# A minibinder for tRNA (cytidine(34)-2'-O)-methyltransferase

Target, tRNA (cytidine(34)-2'-O)-methyltransferase: MLALYQPDIPQNCGTMLRLCACLGVEAAIIEPAGFPVSDRHFRRAGMDYLDQVALSRHVSFTAFRAWQIETGRRLVLLSTKASQPYTDFTFRPDDILLMGRESAGVPEAVHASADARVVIPLRPPMRSLNVAVAAAMVLGEALRQVGALAKVMDAPRASL

Starting binder: QTPLEFMEEVLRDEEFPPLASEQDREDLRYILEEYKKYADDEEDREYFFELFMDLVKAILRNV

All structures and outcomes here are computed predictions that no measurement has verified.

## The target loop around P32 and P36

Q: What does D24->N + Y38->F + D54->S do to the starting binder?

A: This candidate is expected to be a much weaker binder. F38 still rests against target F35 and P36 but lacks the hydroxyl that hydrogen-bonds to the target G34 backbone. That loss may matter most, since binder positions 24 and 54 only graze the target.

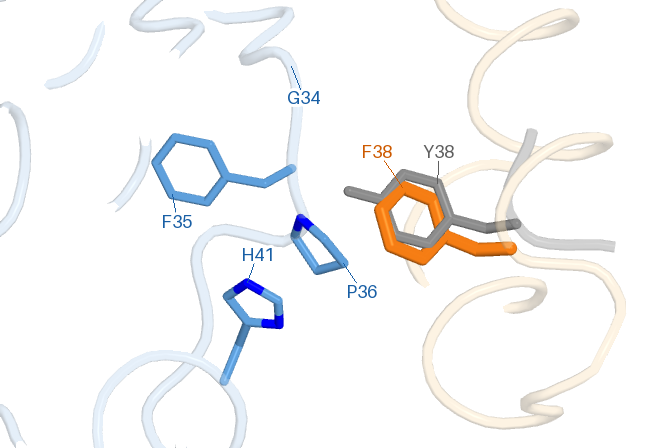
Y38->F is shown with the old side chain gray, the new one orange, and target G34, F35, P36 and H41 blue. These views use one predicted model apiece and draw its polar contacts as dashes; the text goes by what most predictions agree on, which may be fewer bonds.

Q: How does K37->G + D44->Y + Y47->V fare?

A: It is predicted to destabilize the complex greatly, leaving no reliable placement. In the parent sequence, D44 pairs with target R40, while Y47 hydrogen-bonds to target E31 and the V37 backbone. The replacements remove those bonding groups, and glycine may loosen binder helix 2.

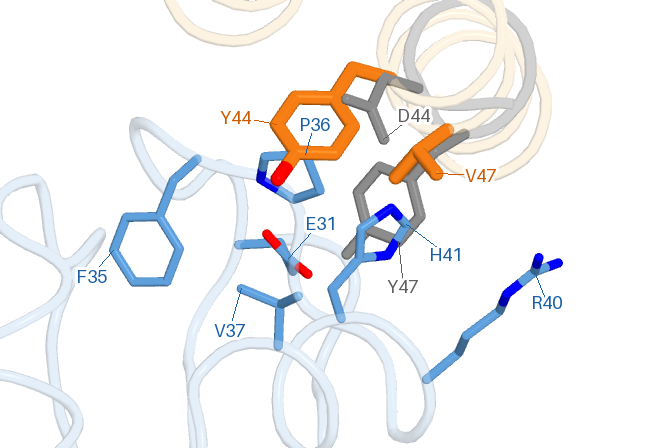
Y47->V + D44->Y appears with target E31, P36, V37 and R40.

Q: What follows from Q23->F + D27->A + D44->E + D54->M?

A: A much weaker binder is expected, with no dependable position on the target. Alanine cannot reproduce D27's hydrogen bond to target Q6, though any of the replacements could contribute.

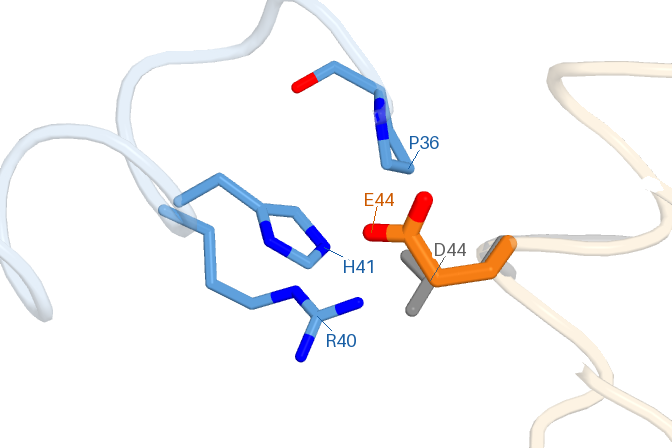
D44->E is overlaid on the parent's pose beside target P36, R40 and H41.

Q: What about Q23->L + D27->V + D44->E?

A: Severe destabilization is predicted, and the binding arrangement is uncertain. Valine also cannot bond to target Q6. E44 keeps its charge, but its extra length may fit target R40 poorly.

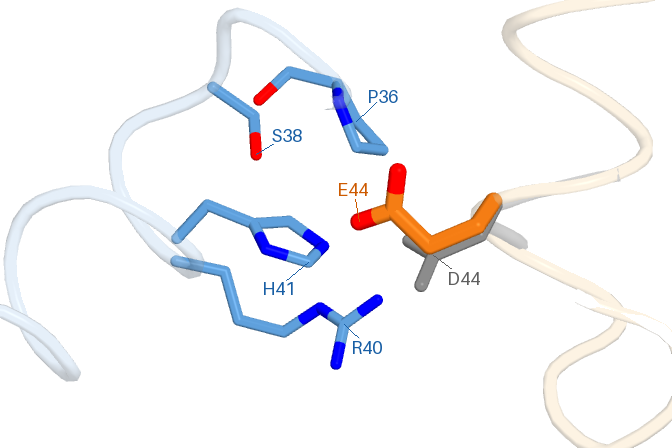
D44->E is laid onto the parent's pose near target P36, S38, R40 and H41.

Q: How does Y38->F + Y47->G + F48->Y compare?

A: The candidate is expected to be a weaker binder. G47 gives up the tyrosine's contacts with target E31, P36 and V37, and F38 retains only target P36. New hydrogen bonds from Y48 and Y30 to the target backbone apparently cannot compensate.

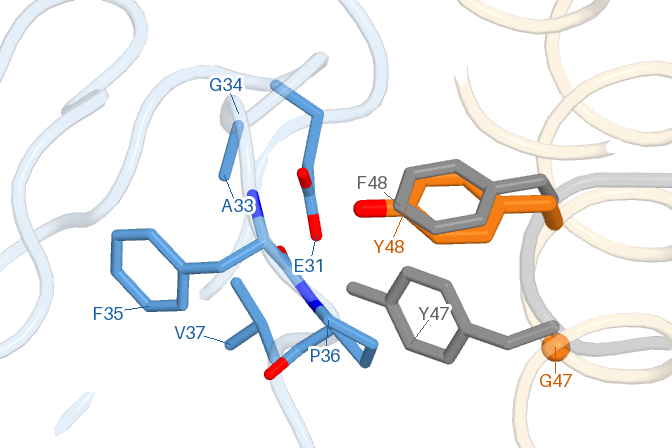
F48->Y + Y47->G is drawn with target E31, F35, P36 and V37.

Q: What happens with Y47->M + F48->V + L51->F?

A: These replacements are predicted to destabilize the complex sharply, and no convincing pose emerges. Hydrophobicity alone seems insufficient: M47 lacks the hydroxyl, V48 offers less surface to target F35 and P36, and F51 may crowd target E31 and P32.

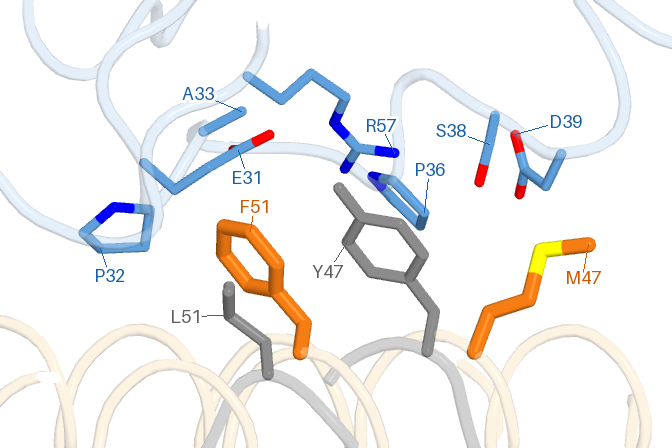
Y47->M + L51->F appears with target E31, P32, P36 and R57.

## Binder helices beside target P32 and V59

Q: What is the effect of E9->A + Y30->K + A58->V?

A: This candidate is expected to be a stronger binder and becomes the parent sequence. Y30 lies against target P32 and G34, whereas K30 keeps the proline contact and hydrogen-bonds to its backbone, despite the nearby positive charge of target R101. V58 and L51 now pack against target V59, while A9 stays off the interface. Either the new bond or the added packing could explain the gain.

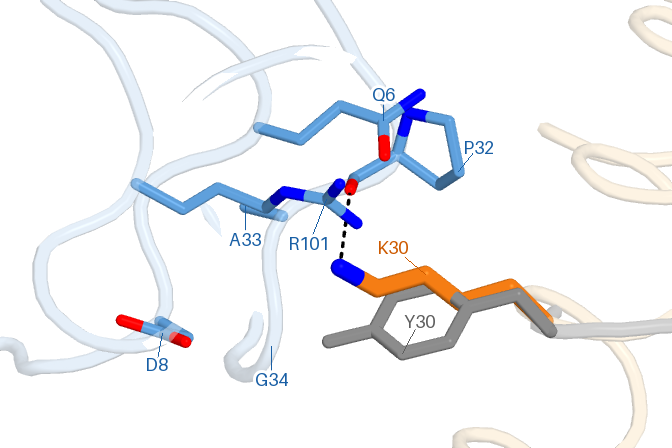
Y30->K is shown with target Q6, D8, P32 and R101.

Q: How does L51->M + D54->S + L55->M perform?

A: A far weaker binder is expected, without a trustworthy pose. The parent's L51 meets target E31, P32 and V59, and L55 also meets that valine. Flexible methionines may fill this space less well than branched leucines.

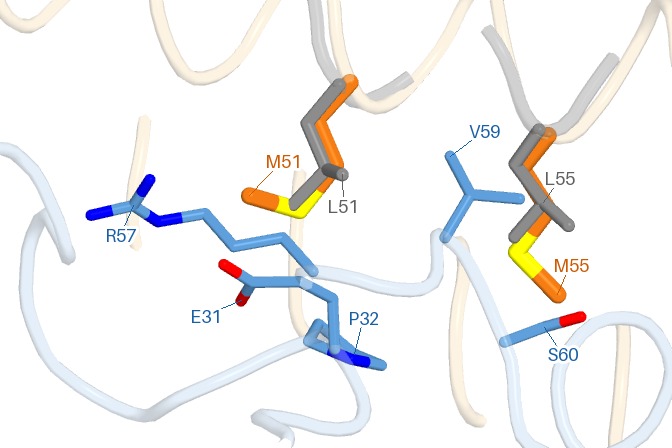
L51->M + L55->M appears with target E31, P32 and V59.

## Binder position 34 and the periphery

Q: What comes of I31->N + E34->P + F48->Q?

A: The complex is predicted to be greatly destabilized. N31 only brushes target P32, L51 loses that contact, and Q48 loses target F35. Although P34 reaches target F35 and K30 bonds to target Q6, proline may distort helix 2, and the polar replacements probably suit this nonpolar patch poorly.

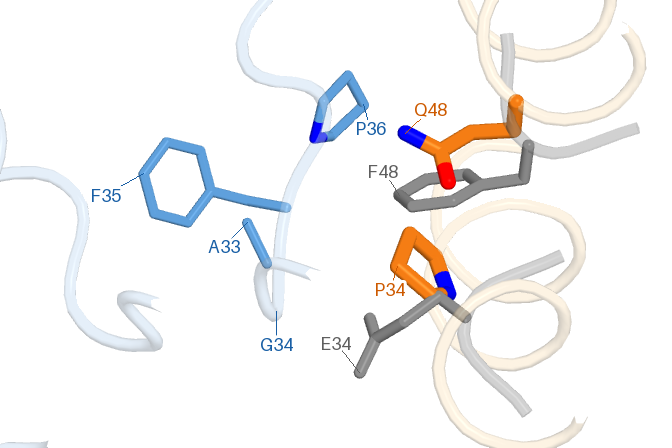
E34->P + F48->Q is drawn with target G34, F35 and P36.

Q: What does V10->I + D24->E + E34->Q do?

A: It is predicted to stabilize the complex, and all three replacements carry forward. The contacts do not explain why: Q34 still lies against target G34, E24 still grazes target T62, and I10 makes no lasting target contact.

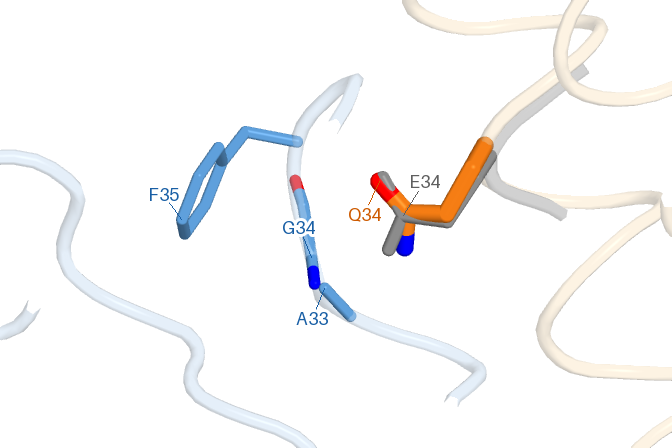
E34->Q appears beside target A33, G34 and F35.

Q: How does P3->Q + D13->N + V63->N compare?

A: Predicted binding is essentially unchanged, so the parent sequence stays. None of these positions engages the target steadily, before or after.

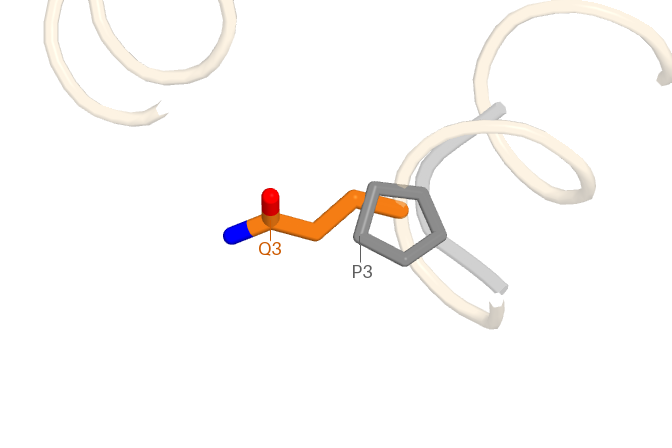
P3->Q is shown with no target residue near enough to draw.

Q: What results from E15->A + Q34->L + I59->V + V63->N?

A: A stronger binder is expected, and it becomes the parent sequence. Only position 34 among these contacts the target, and leucine may cover target G34 better than polar glutamine does. Meanwhile, D44 gains packing and a hydrogen bond with target H41, while D41 and D44 lose salt bridges to target R44. No replacement can be credited alone.

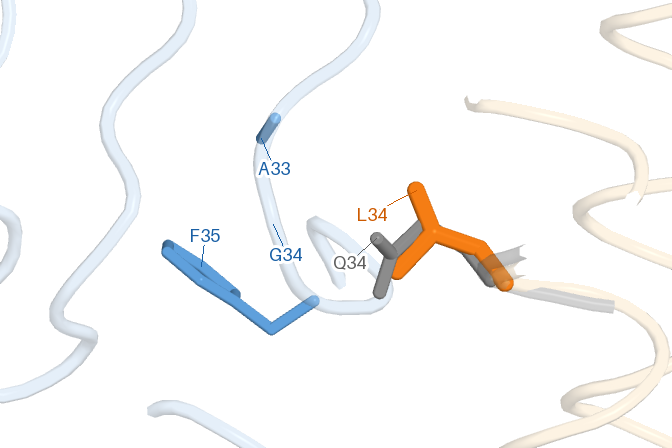
Q34->L is drawn beside target A33, G34 and F35.

## Contacts with target Q6, E31 and R40

Q: What happens with D27->N + Y38->F + D44->K?

A: This combination is predicted to destabilize the complex. N27 preserves the bond to target Q6, but F38 slips off target F35 and P36. K44 loses target R40 and H41, and D41 also loses its salt bridge to that arginine. Charge repulsion plausibly contributes, despite a new bridge from E43 to target R44.

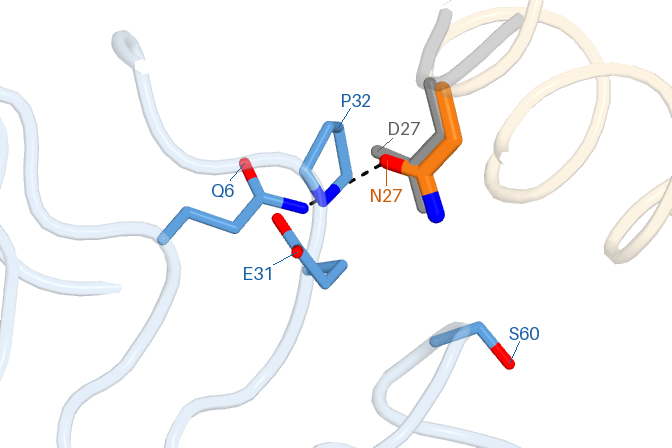
D27->N appears with target Q6, E31, P32 and S60.

Q: How does D27->N + Y47->A + L55->K fare?

A: It is expected to be a much weaker binder, with no reliable placement. Alanine cannot replace Y47's network with target E31, P36, V37 and, in this parent, R57. K55 also brings charge near nonpolar target V59.

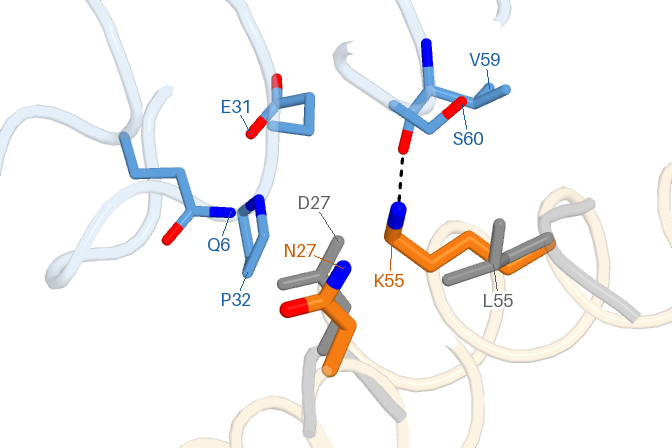
D27->N + L55->K is shown with target Q6, P32, V59 and S60.

Q: What follows from Y38->F + D44->K + Y47->A?

A: Marked destabilization is predicted. The binder shifts, none of the replaced residues holds a target contact, and D41 and E43 lose target R40. Together, the original side chains probably anchor the pose.

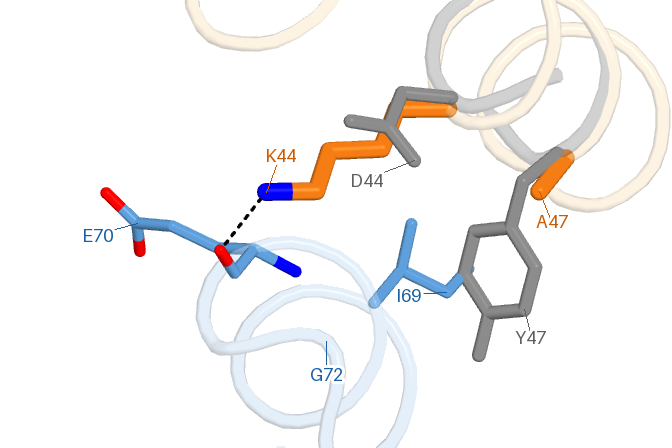
D44->K + Y47->A is shown with the parent laid onto the new pose, near target I69, E70 and G72.

Q: What is the effect of L34->K + D44->Y + D54->E?

A: The candidate is expected to be a weaker binder. K34 keeps target G34, E54 reaches target V59, and Y44 lies against target F35, P36 and H41. However, binder positions 41 and 44 lose their bridges to target R40, and Y38 loses its packing, perhaps displaced by the new ring.

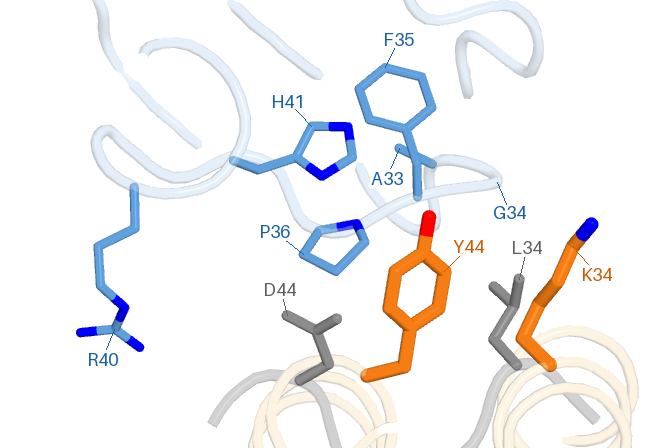
D44->Y + L34->K appears with target G34, F35, P36, R40 and H41.

Q: What about D27->N + Y38->F + Y47->A + L55->K?

A: This set is predicted to destabilize the complex severely, leaving the pose unresolved. Losing Y47's ring and hydroxyl is a likely cause, though that replacement is not isolated.

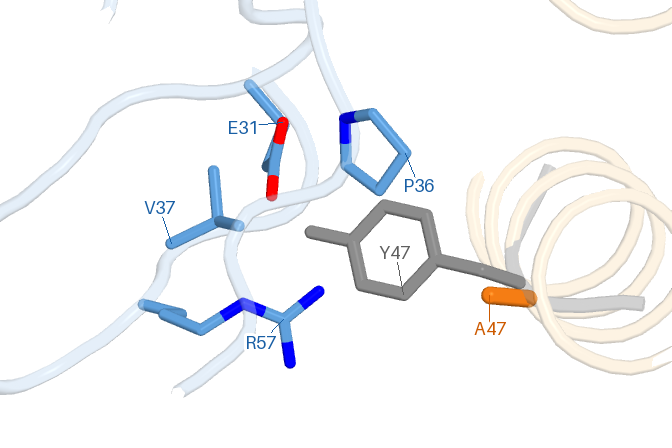
Y47->A is overlaid on the parent's pose beside target E31, P36, V37 and R57.

Q: How does E24->D + R25->K + Y47->M + L55->K perform?

A: A much weaker binder is expected. M47 retains only target P36, and F48 loses target F35. K55 meets target S60, while D24 and K25 make no lasting contact. Methionine apparently cannot substitute for a hydrogen-bonding aromatic ring.

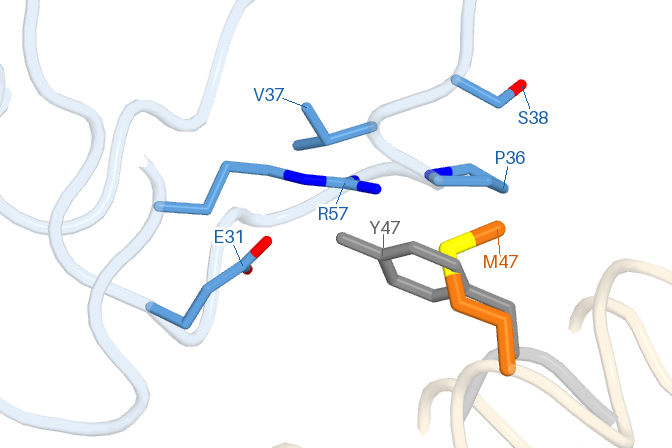
Y47->M is drawn with target E31, P36, V37 and R57.

## The whole interface

The best design, expected to be a much stronger binder than the start, carries E9->A + V10->I + E15->A + D24->E + Y30->K + E34->L + A58->V + I59->V + V63->N.

Final binder: QTPLEFMEAILRDEAFPPLASEQEREDLRKILELYKKYADDEEDREYFFELFMDLVKVVLRNN

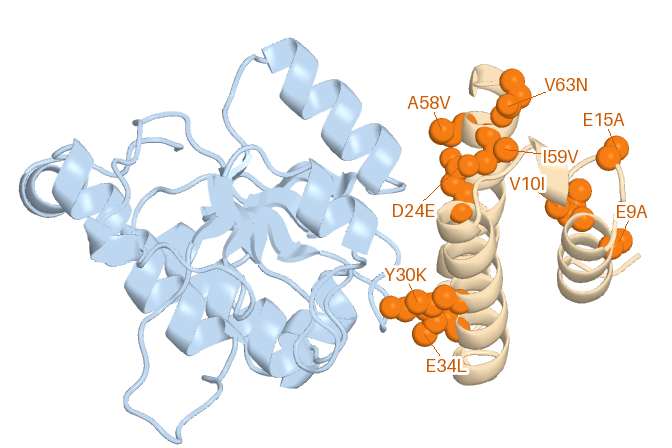
The final complex shows the target in pale blue and the binder in pale orange, with side chains that differ from the start as orange spheres.

The predictions favor nonpolar cover for the target loop: binder I31 and L51 on target P32, L34 on target G34, and aromatic Y38 and F48 on target F35 and P36. Binder L51 also reaches target V59. Tyrosine appears especially valuable at position 47, combining packing with hydrogen bonds to target E31, R57 and the V37 backbone.

Around this core, they favor acidic D41, E43 and D44 facing target R40, a hydrogen-bonding residue at position 27 for target Q6, and K30, which in the final design reaches target D8 and the P32 backbone. Judging from combined replacements, they disfavor removing Y47 or the Y38 hydroxyl, lysine or tyrosine at 44, nonpolar residues at 27, proline at 34, and polar amides at 31 and 48.